Side-chain swaps in a nanobody against a DUF4128 protein

The target is the DUF4128 domain-containing protein from Methylorubrum extorquens.

Target sequence: MSVDAAIQAALYEHLKRLTLPTALPLAPEGKSFDAGGKAYLRPAYLPAEASAPHIPFDGDAEHVGLYQISVFWPAGKGIADPLAVADAIRAHFARGTEFRLNGIDLRILREPSTLPAVQEPSWLQIPVRVPWWACVTADA

Starting nanobody, numbered sequentially along the chain: QVQLVESGGGLVRTGGSLRLSCAASGSSLSMDLVKWYRQAPGLQREWIATIFPDGSVRYASSVEGRFTGSRENEETVYLYLNNLEPEDTAVYYCEVLNVDTLESYWGQGTQVTVSS

Folding the sequences together gives this model.
């Protein structure tokens, strides 16, 4: 598994643990998704360029990036409910949250940002950006 | 124009210590996430430490216990190199990364040479 795939999987596994009063489906990255006209979340993995190459037996490596989780809400229903979902996402990825999966240590660098809503004909999108740092250790 | 300047390198004997610094100059560069790297001749660049905005530090296993990072203020961080060995000989670089835009800024590096 590539380092990017491992980091993306760790972020996605943490996102799956998000608890909402009404559960929302997660649109998988790179696959078709039919929301059926209902609200959903769409994550996007946005890594920065690596500043040093990772080679498993040569030492530790680190990576930095953004994880964007967009709240998609049916248009015409106001912004209060999707903003409450955005608030829950920010709390779930609060600054300093740490987690580990498959040899990847992850840390949330800063409180996630809620970006301006994007109004589309059928959807209101509220992007939430989560800055992360990851370390791959060379040990067992 | 944003500039990062590393300093504090030099020639030391095995077992010696140095303090490297990384300072921003020329503009209001936020030093939110500061990363230290080194590169020995003929080798690829190696990550050695990351200083987080809250002042905490994560180290590569190759230097943990010997190197200590610290944040002194919003414009300057240090890396203390202790118990130096010849394999620590390298050019040491700092990088500052803007966590919102993912833009990075690099210094020119400072040479550390450890003699036996």
């Amino acid at each position: 598994m590539s380092v990017d795939a491992a980091i993306q999987a760790a972020l996605y596994e943490h996102l799956k643990r998000l608890t909402l009063p009404t559960a929302l489906p997660l649109a998988p990255e790179g696959k078709s998704f039919d929301a059926g006209g209902k609200a959903y979340l769409r994550p996007a993995y946005l890594p920065a360029e690596a500043s040093a190459p990772h080679i498993p037996f040569d030492g530790d490596a680190e990576h930095v990036g953004l994880y964007q989780i967009s709240v998609f809400w049916p248009a015409g229903k106001g912004i209060a409910d999707p903003l409450a979902v955005a608030d829950a996402i920010r709390a779930h990825f609060a600054r300093g949250t740490e987690f580990r999966l498959n040899g990847i240590d992850l840390r949330i660098l800063r409180e996630p940002s809620t970006l301006p809503a994007v109004q589309e004909p059928s959807w209101l999108q509220i992007p939430v950006r989560v800055p992360w740092w990851a370390c791959v250790t060379a040990d067992a | 124009q944003v500039q990062l300047v590393e300093s504090g390198g030099g020639l030391v004997r095995t077992g010696g210590s140095l303090r490297l610094s990384c300072a921003a100059s020329g503009s209001s560069l936020s030093m939110d996430l500061v990363k230290w790297y080194r590169q020995a001749p003929g080798l690829q660049r190696e990550w050695i430490a990351t200083i987080f905005p809250d002042g905490s530090v994560r180290y590569a296993s190759s230097v943990e216990g010997r190197f200590t990072g610290s944040r002194e203020n919003e414009e300057t961080v240090y890396l203390y190199l202790n118990n130096l060995e010849p394999e620590d000989t390298a050019v040491y670089y700092c990088e500052v990364l803007n966590v919102d835009t993912l833009e990075s800024y690099w210094g020119q590096g400072t040479q550390v040479t450890v003699s036996s």

All structures and effects described here come from computation, and none is measured in an experiment.

The first mutant, P53→M/V99→P, is expected to be a stronger binder than the starting design. In CDR2, P53 only grazes the target's L109, and methionine finds no lasting contact. In CDR3, proline lies against the target's L109 and R110, as valine does, while the binder's L33 loses contact with target V64. These contacts do not explain the gain, though proline may stiffen the loop. This mutant becomes the parent, the design on which further swaps are made.

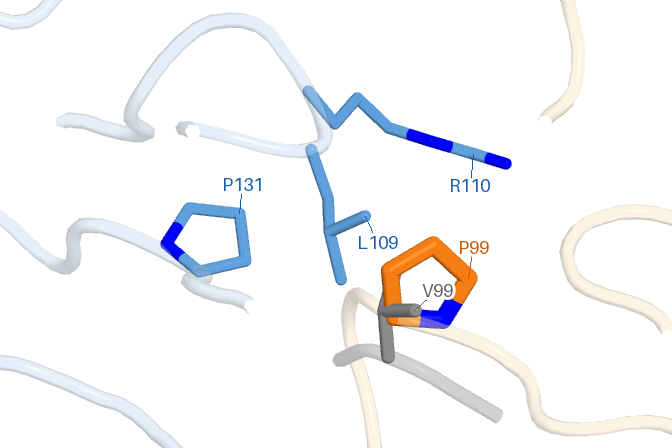
V99→P beside target L109, R110 and P131, with the old side chain gray, the new one orange and target residues blue. Only one of the repeated predictions is pictured each time, with dashes for its possible hydrogen bonds; the text follows the consensus of the predictions, so the two can differ.

P99→R/L102→Y, both in CDR3, is predicted to be strongly deleterious. The parent's P99 rests on target L109 and R110, and its L102 on target A48, G65 and L66. The mutant cannot be placed reliably, so its contacts are unknown. Arginine may be repelled by the target's R110, and tyrosine may be too bulky. The parent stays.

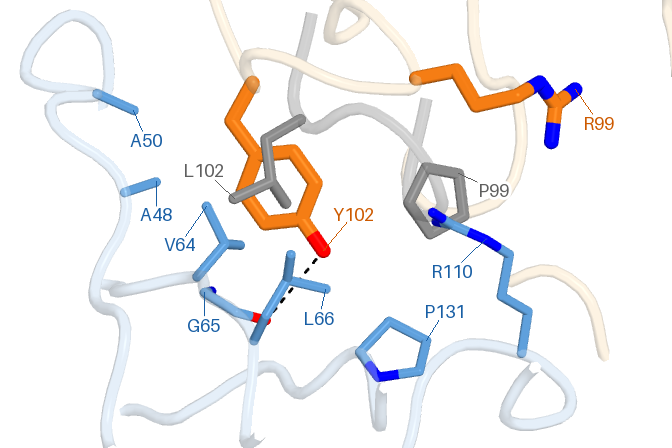
P99→R/L102→Y, with target residues including A48, G65, L66 and R110.

M31→D/L102→T is expected to help. In CDR1, M31 has no stable partner, whereas D31 makes a backbone hydrogen bond to target R110. The smaller T102 keeps leucine's contacts with target A48, G65 and L66. The binder's D32 and D54 lose their salt bridges to target R110 and R107, respectively. The new hydrogen bond may compensate, but neither swap can be credited alone. Both pass into the new parent.

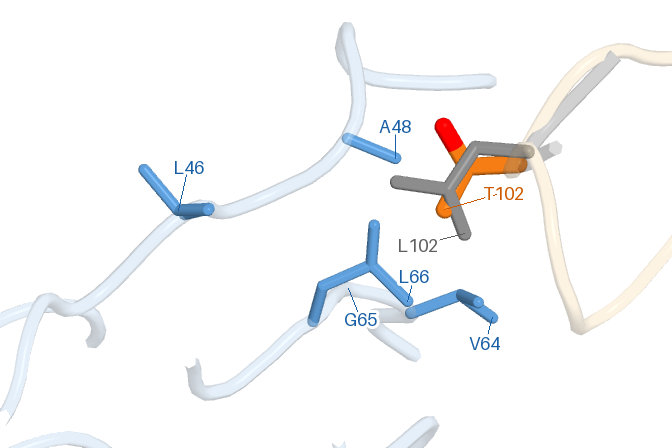
L102→T beside target A48, V64, G65 and L66.

With F52→E/Y59→K, both in CDR2, predicted binding is much weaker. The parent's F52 lies against target R107, L109 and W133, while its Y59 just brushes target D60. No dependable binding arrangement emerges for the mutant. Replacing an aromatic ring with a charge beside leucine and tryptophan is the likelier problem. Both swaps are dropped.

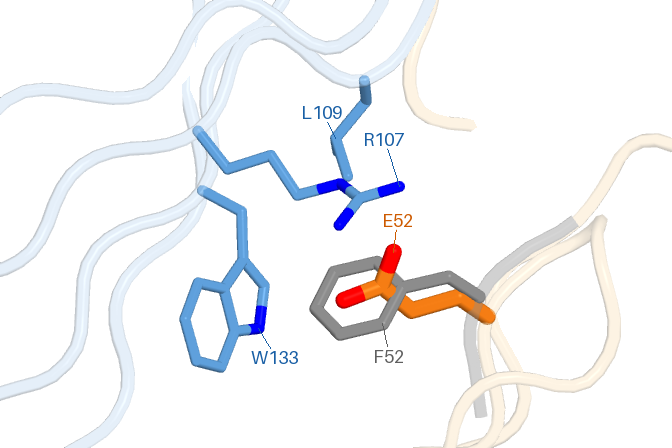
F52→E beside target R107, L109 and W133.

F52→L/T102→W is predicted to destabilize the complex severely. L52 still reaches target W133 but no longer R107 or L109. W102 touches target V64 and G65, giving up A48 and L66. The binder's D54 regains its salt bridge to target R107, but its W47 leaves target W133. Leucine seems to cover too little surface and tryptophan to need too much room, so hydrophobicity alone is probably insufficient. The parent is unchanged.

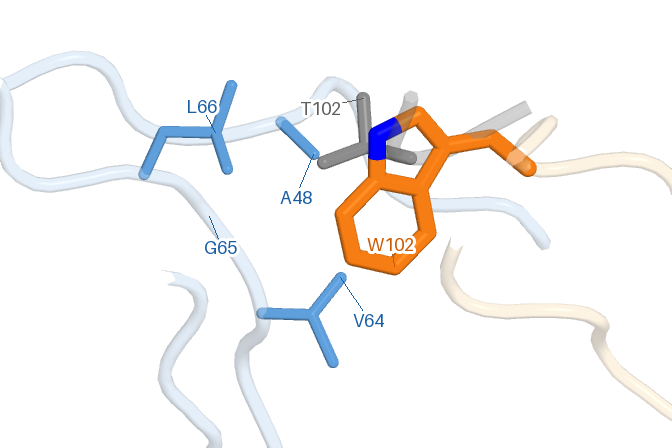
T102→W beside target A48, V64, G65 and L66.

The CDR2 pair F52→Y/D54→K is expected to hurt. The nanobody docks differently, with Y52 keeping target R107 and L109 but losing W133. Position 54 trades a marginal contact with target R107 for one with target G96. The added hydroxyl may disturb the ring's fit, or lysine may be unwelcome among the target's arginines. Neither swap is kept.

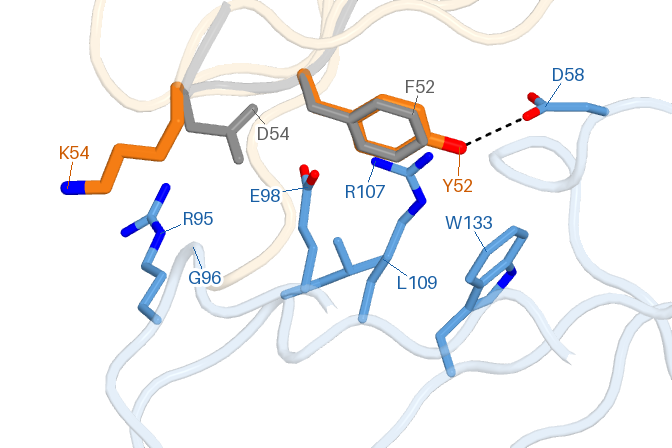
F52→Y/D54→K near target G96, R107, L109 and W133, with the old binder overlaid on the new pose.

For D54→F/L97→I, predicted binding is stronger. Where aspartate scarcely reaches target R107, F54 settles against target R95, G96 and L109. In CDR3, I97 retains only a trace of leucine's contact with target V64. The nanobody shifts, and its D31 now lies against target R110 and forms salt bridges with both R110 and R95. Its K35 and Y37 give up contacts with target E62, and its W47 leaves target A61. The added nonpolar contact and charge pairing plausibly outweigh these losses. This mutant is the new parent.

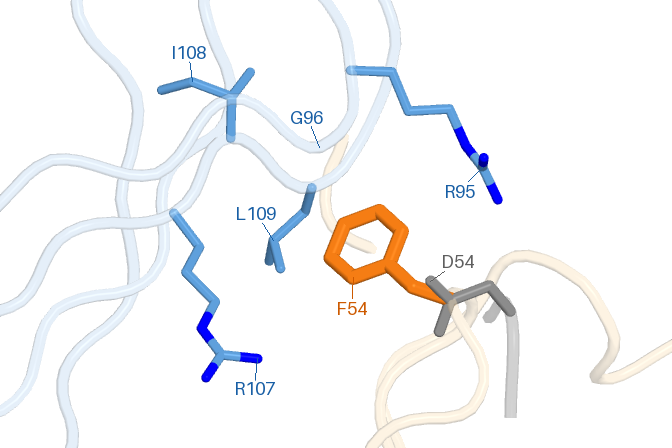
D54→F beside target R95, G96, R107 and L109.

F52→I/R58→E, in CDR2, is expected to be a far weaker binder, and its position on the target is uncertain. Besides removing the ring from target R107, L109 and W133, it removes an arginine that lies against target E62 and W133 and forms a salt bridge with E62. Glutamate there would probably repel E62. The parent is retained.

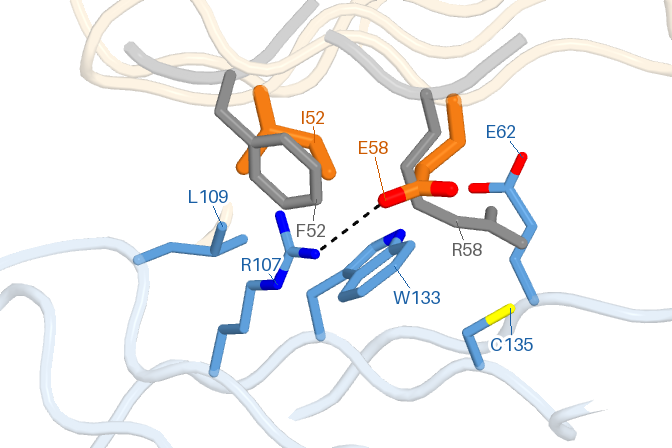
F52→I/R58→E near target E62, R107, L109 and W133.

A large destabilization is predicted for F52→L/F54→H. The parent's two rings share the target's L109, with F52 also covering R107 and W133, and F54 covering R95 and G96. The mutant yields no trustworthy model of the complex. Leucine lacks the broad flat face and histidine is more polar, so both may cover this surface poorly. The phenylalanines stay.

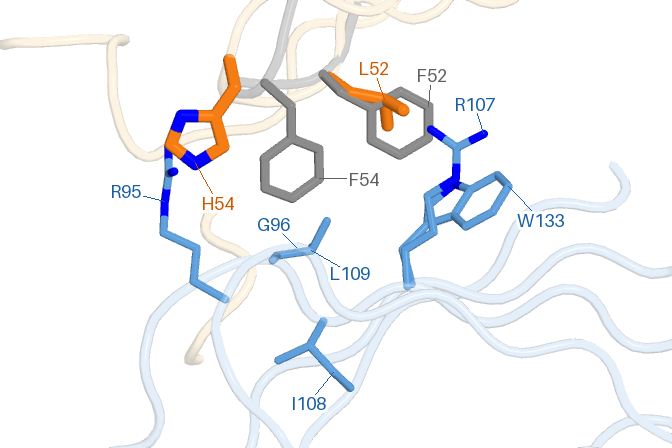
F52→L/F54→H overlaid on the parent's pose, near target R95, G96, R107, L109 and W133.

S56→R/D100→P is expected to hurt badly. In the parent, S56 of CDR2 hydrogen-bonds to target R107, and D100 of CDR3 rests against target R110 in a salt bridge. The mutant has no reliable placement, but it presumably sets a positive charge near one arginine and takes a negative partner from the other. It is set aside.

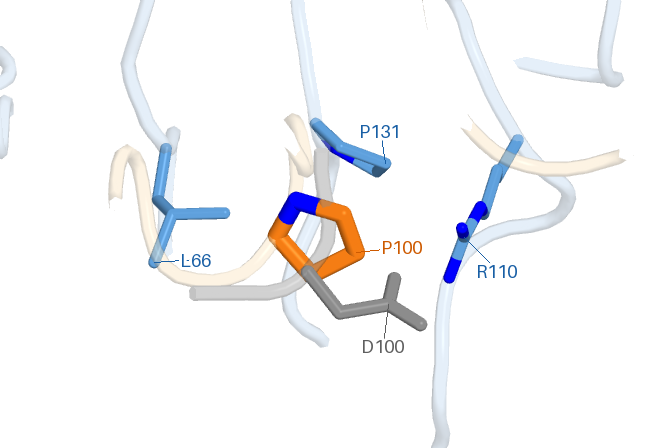
D100→P overlaid on the parent's pose, near target L66, R110 and P131.

Predicted binding is far weaker with L33→F/P99→R. The parent's L33, in CDR1, skims target V64, L109 and W133, while P99 now nestles against target L109, R110 and P131. Again the mutant's contacts cannot be assigned. Both mutants carrying R99 fare poorly, which suggests a mismatch near target R110, although F33 may also crowd the interface. The parent stands.

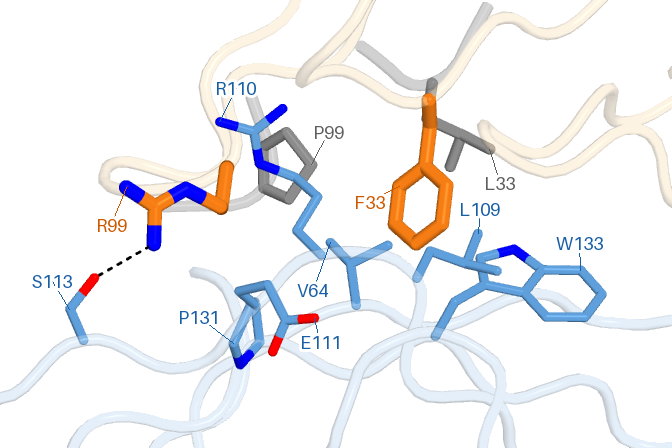
L33→F/P99→R near target V64, L109, R110, P131 and W133.

F54→D/P99→Y is predicted to be highly deleterious. D54 forms a salt bridge with target R107 but abandons R95, G96 and L109. Y99 hydrogen-bonds to target R110 and touches R110 and P131, losing L109. As the nanobody shifts, contacts around target E62 rearrange, and the binder's D31 loses its bridge to target R95. The new polar bonds apparently cannot replace what is lost around target L109 and R95. Neither swap carries forward.

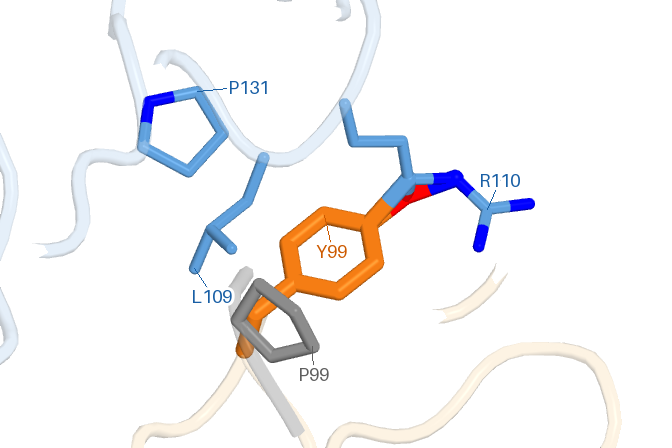
P99→Y beside target L109, R110 and P131.

D31→E/I97→G is expected to be a much weaker binder. E31 hardly reaches target R110, whereas D31 bonds to both R95 and R110. G97 loses the faint contact with target V64. The nanobody moves, breaking the bridge that its D32 again makes to target R110 in the parent. Since the charge is conserved, side-chain length may matter at 31, or glycine may loosen CDR3. The parent remains.

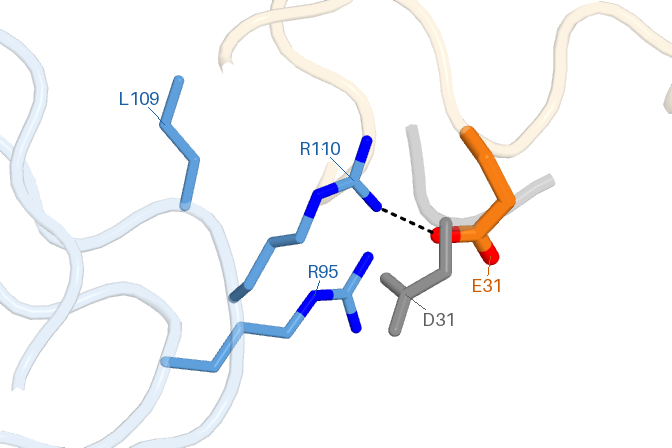
D31→E beside target R95, L109 and R110.

D100→E/T102→M is predicted to destabilize the complex greatly. E100 preserves aspartate's salt bridge to target R110, but M102 leaves target A48, G65 and L66 for H54 and V64. In the shifted complex, the binder's R58 gains a bridge to target D105, while its D31 loses its hold on target R110. Either longer side chain could be displacing the nanobody. Both are discarded.

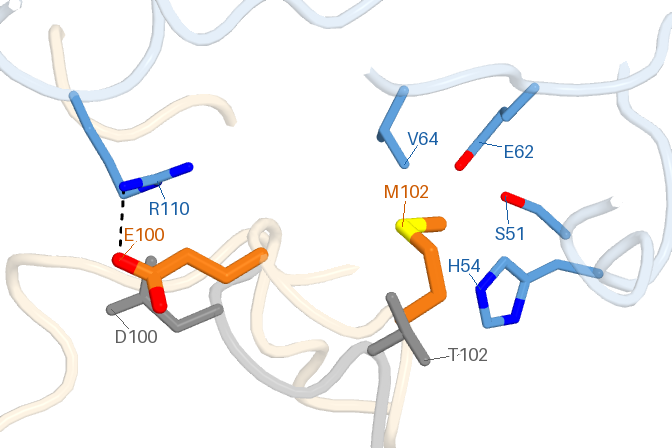
D100→E/T102→M near target H54, V64 and R110, with the old binder overlaid on the new pose.

With T50→Y/P99→W, predicted binding is very much weaker. The parent's T50, in CDR2, touches and hydrogen-bonds to target E62, and P99 sits against target L109, R110 and P131. No convincing docked structure is found, perhaps because two large rings cannot fit where compact residues do. The parent is kept.

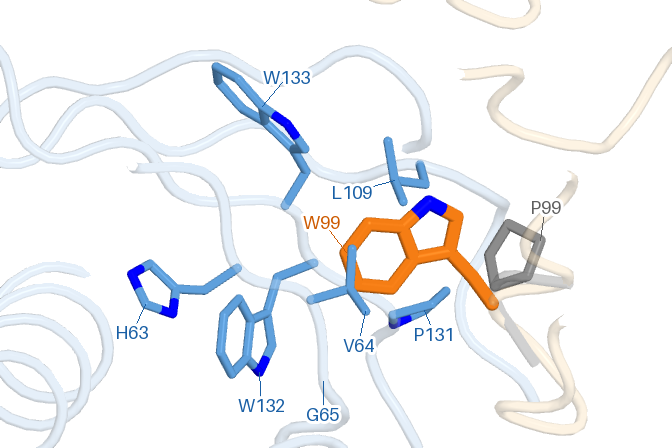
P99→W overlaid on the parent's pose, near target V64, L109, P131 and W133.

K35→R/F54→L is expected to hurt substantially. In CDR1, lysine forms salt bridges with target D60 and E62, but arginine engages only E62. L54 merely grazes target R95, losing G96 and L109. The nanobody shifts, and despite new contacts from its R45, W47 and R58, its D31 loses both salt bridges. The ring at 54 may help hold D31 in place, though R35 could also cause the movement. The parent is not replaced.

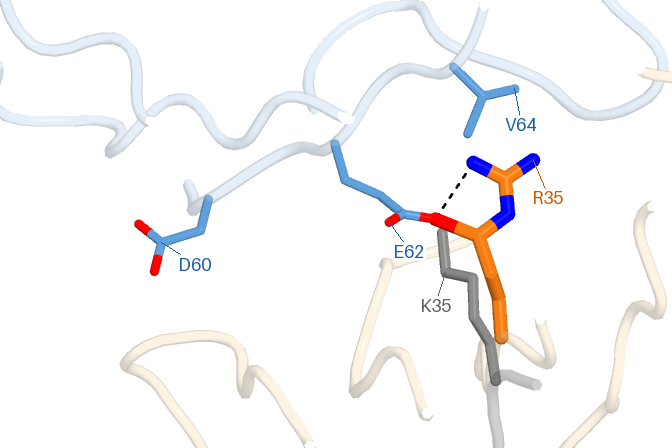
K35→R beside target D60, E62 and V64.

That parent is the best design overall. It carries M31→D/P53→M/D54→F/L97→I/V99→P/L102→T and is expected to be a far stronger binder than the start, with a confidently modelled interface.

Final sequence: QVQLVESGGGLVRTGGSLRLSCAASGSSLSDDLVKWYRQAPGLQREWIATIFMFGSVRYASSVEGRFTGSRENEETVYLYLNNLEPEDTAVYYCEVINPDTTESYWGQGTQVTVSS

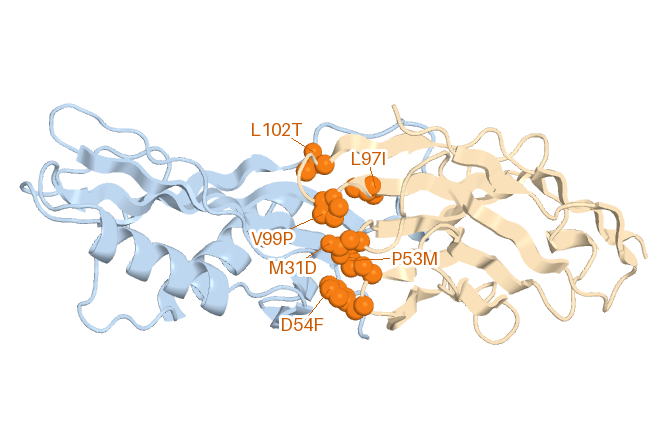
The whole final complex, with the target pale blue, the binder pale orange and side chains that differ from the start as orange spheres.

Because the swaps come in pairs, preferences at single positions remain inferences. The predictions favor a nonpolar cover for the target's L109: phenylalanines at binder positions 52 and 54, which also reach target W133 and R95, respectively, together with M53 and a compact P99. Around this, they favor complementary charges. The binder's D31, D32 and D100 pair with target R110, with D31 also reaching R95, while its K35 and R58 pair with target E62, with K35 also reaching D60. Small polar residues complete the fit: binder T50 bonds to target E62, S56 to R107 and N98 to R110, and T102 rests on target A48, G65 and L66.

The predictions argue against replacing either phenylalanine, placing large side chains at binder positions 50, 99 or 102, and bringing like charges near the target's arginines or E62. Even charge-preserving swaps at binder positions 31, 35 and 100 appear only in mutants predicted to bind much more weakly, so this target seems to require the right length and shape as well as the right charge.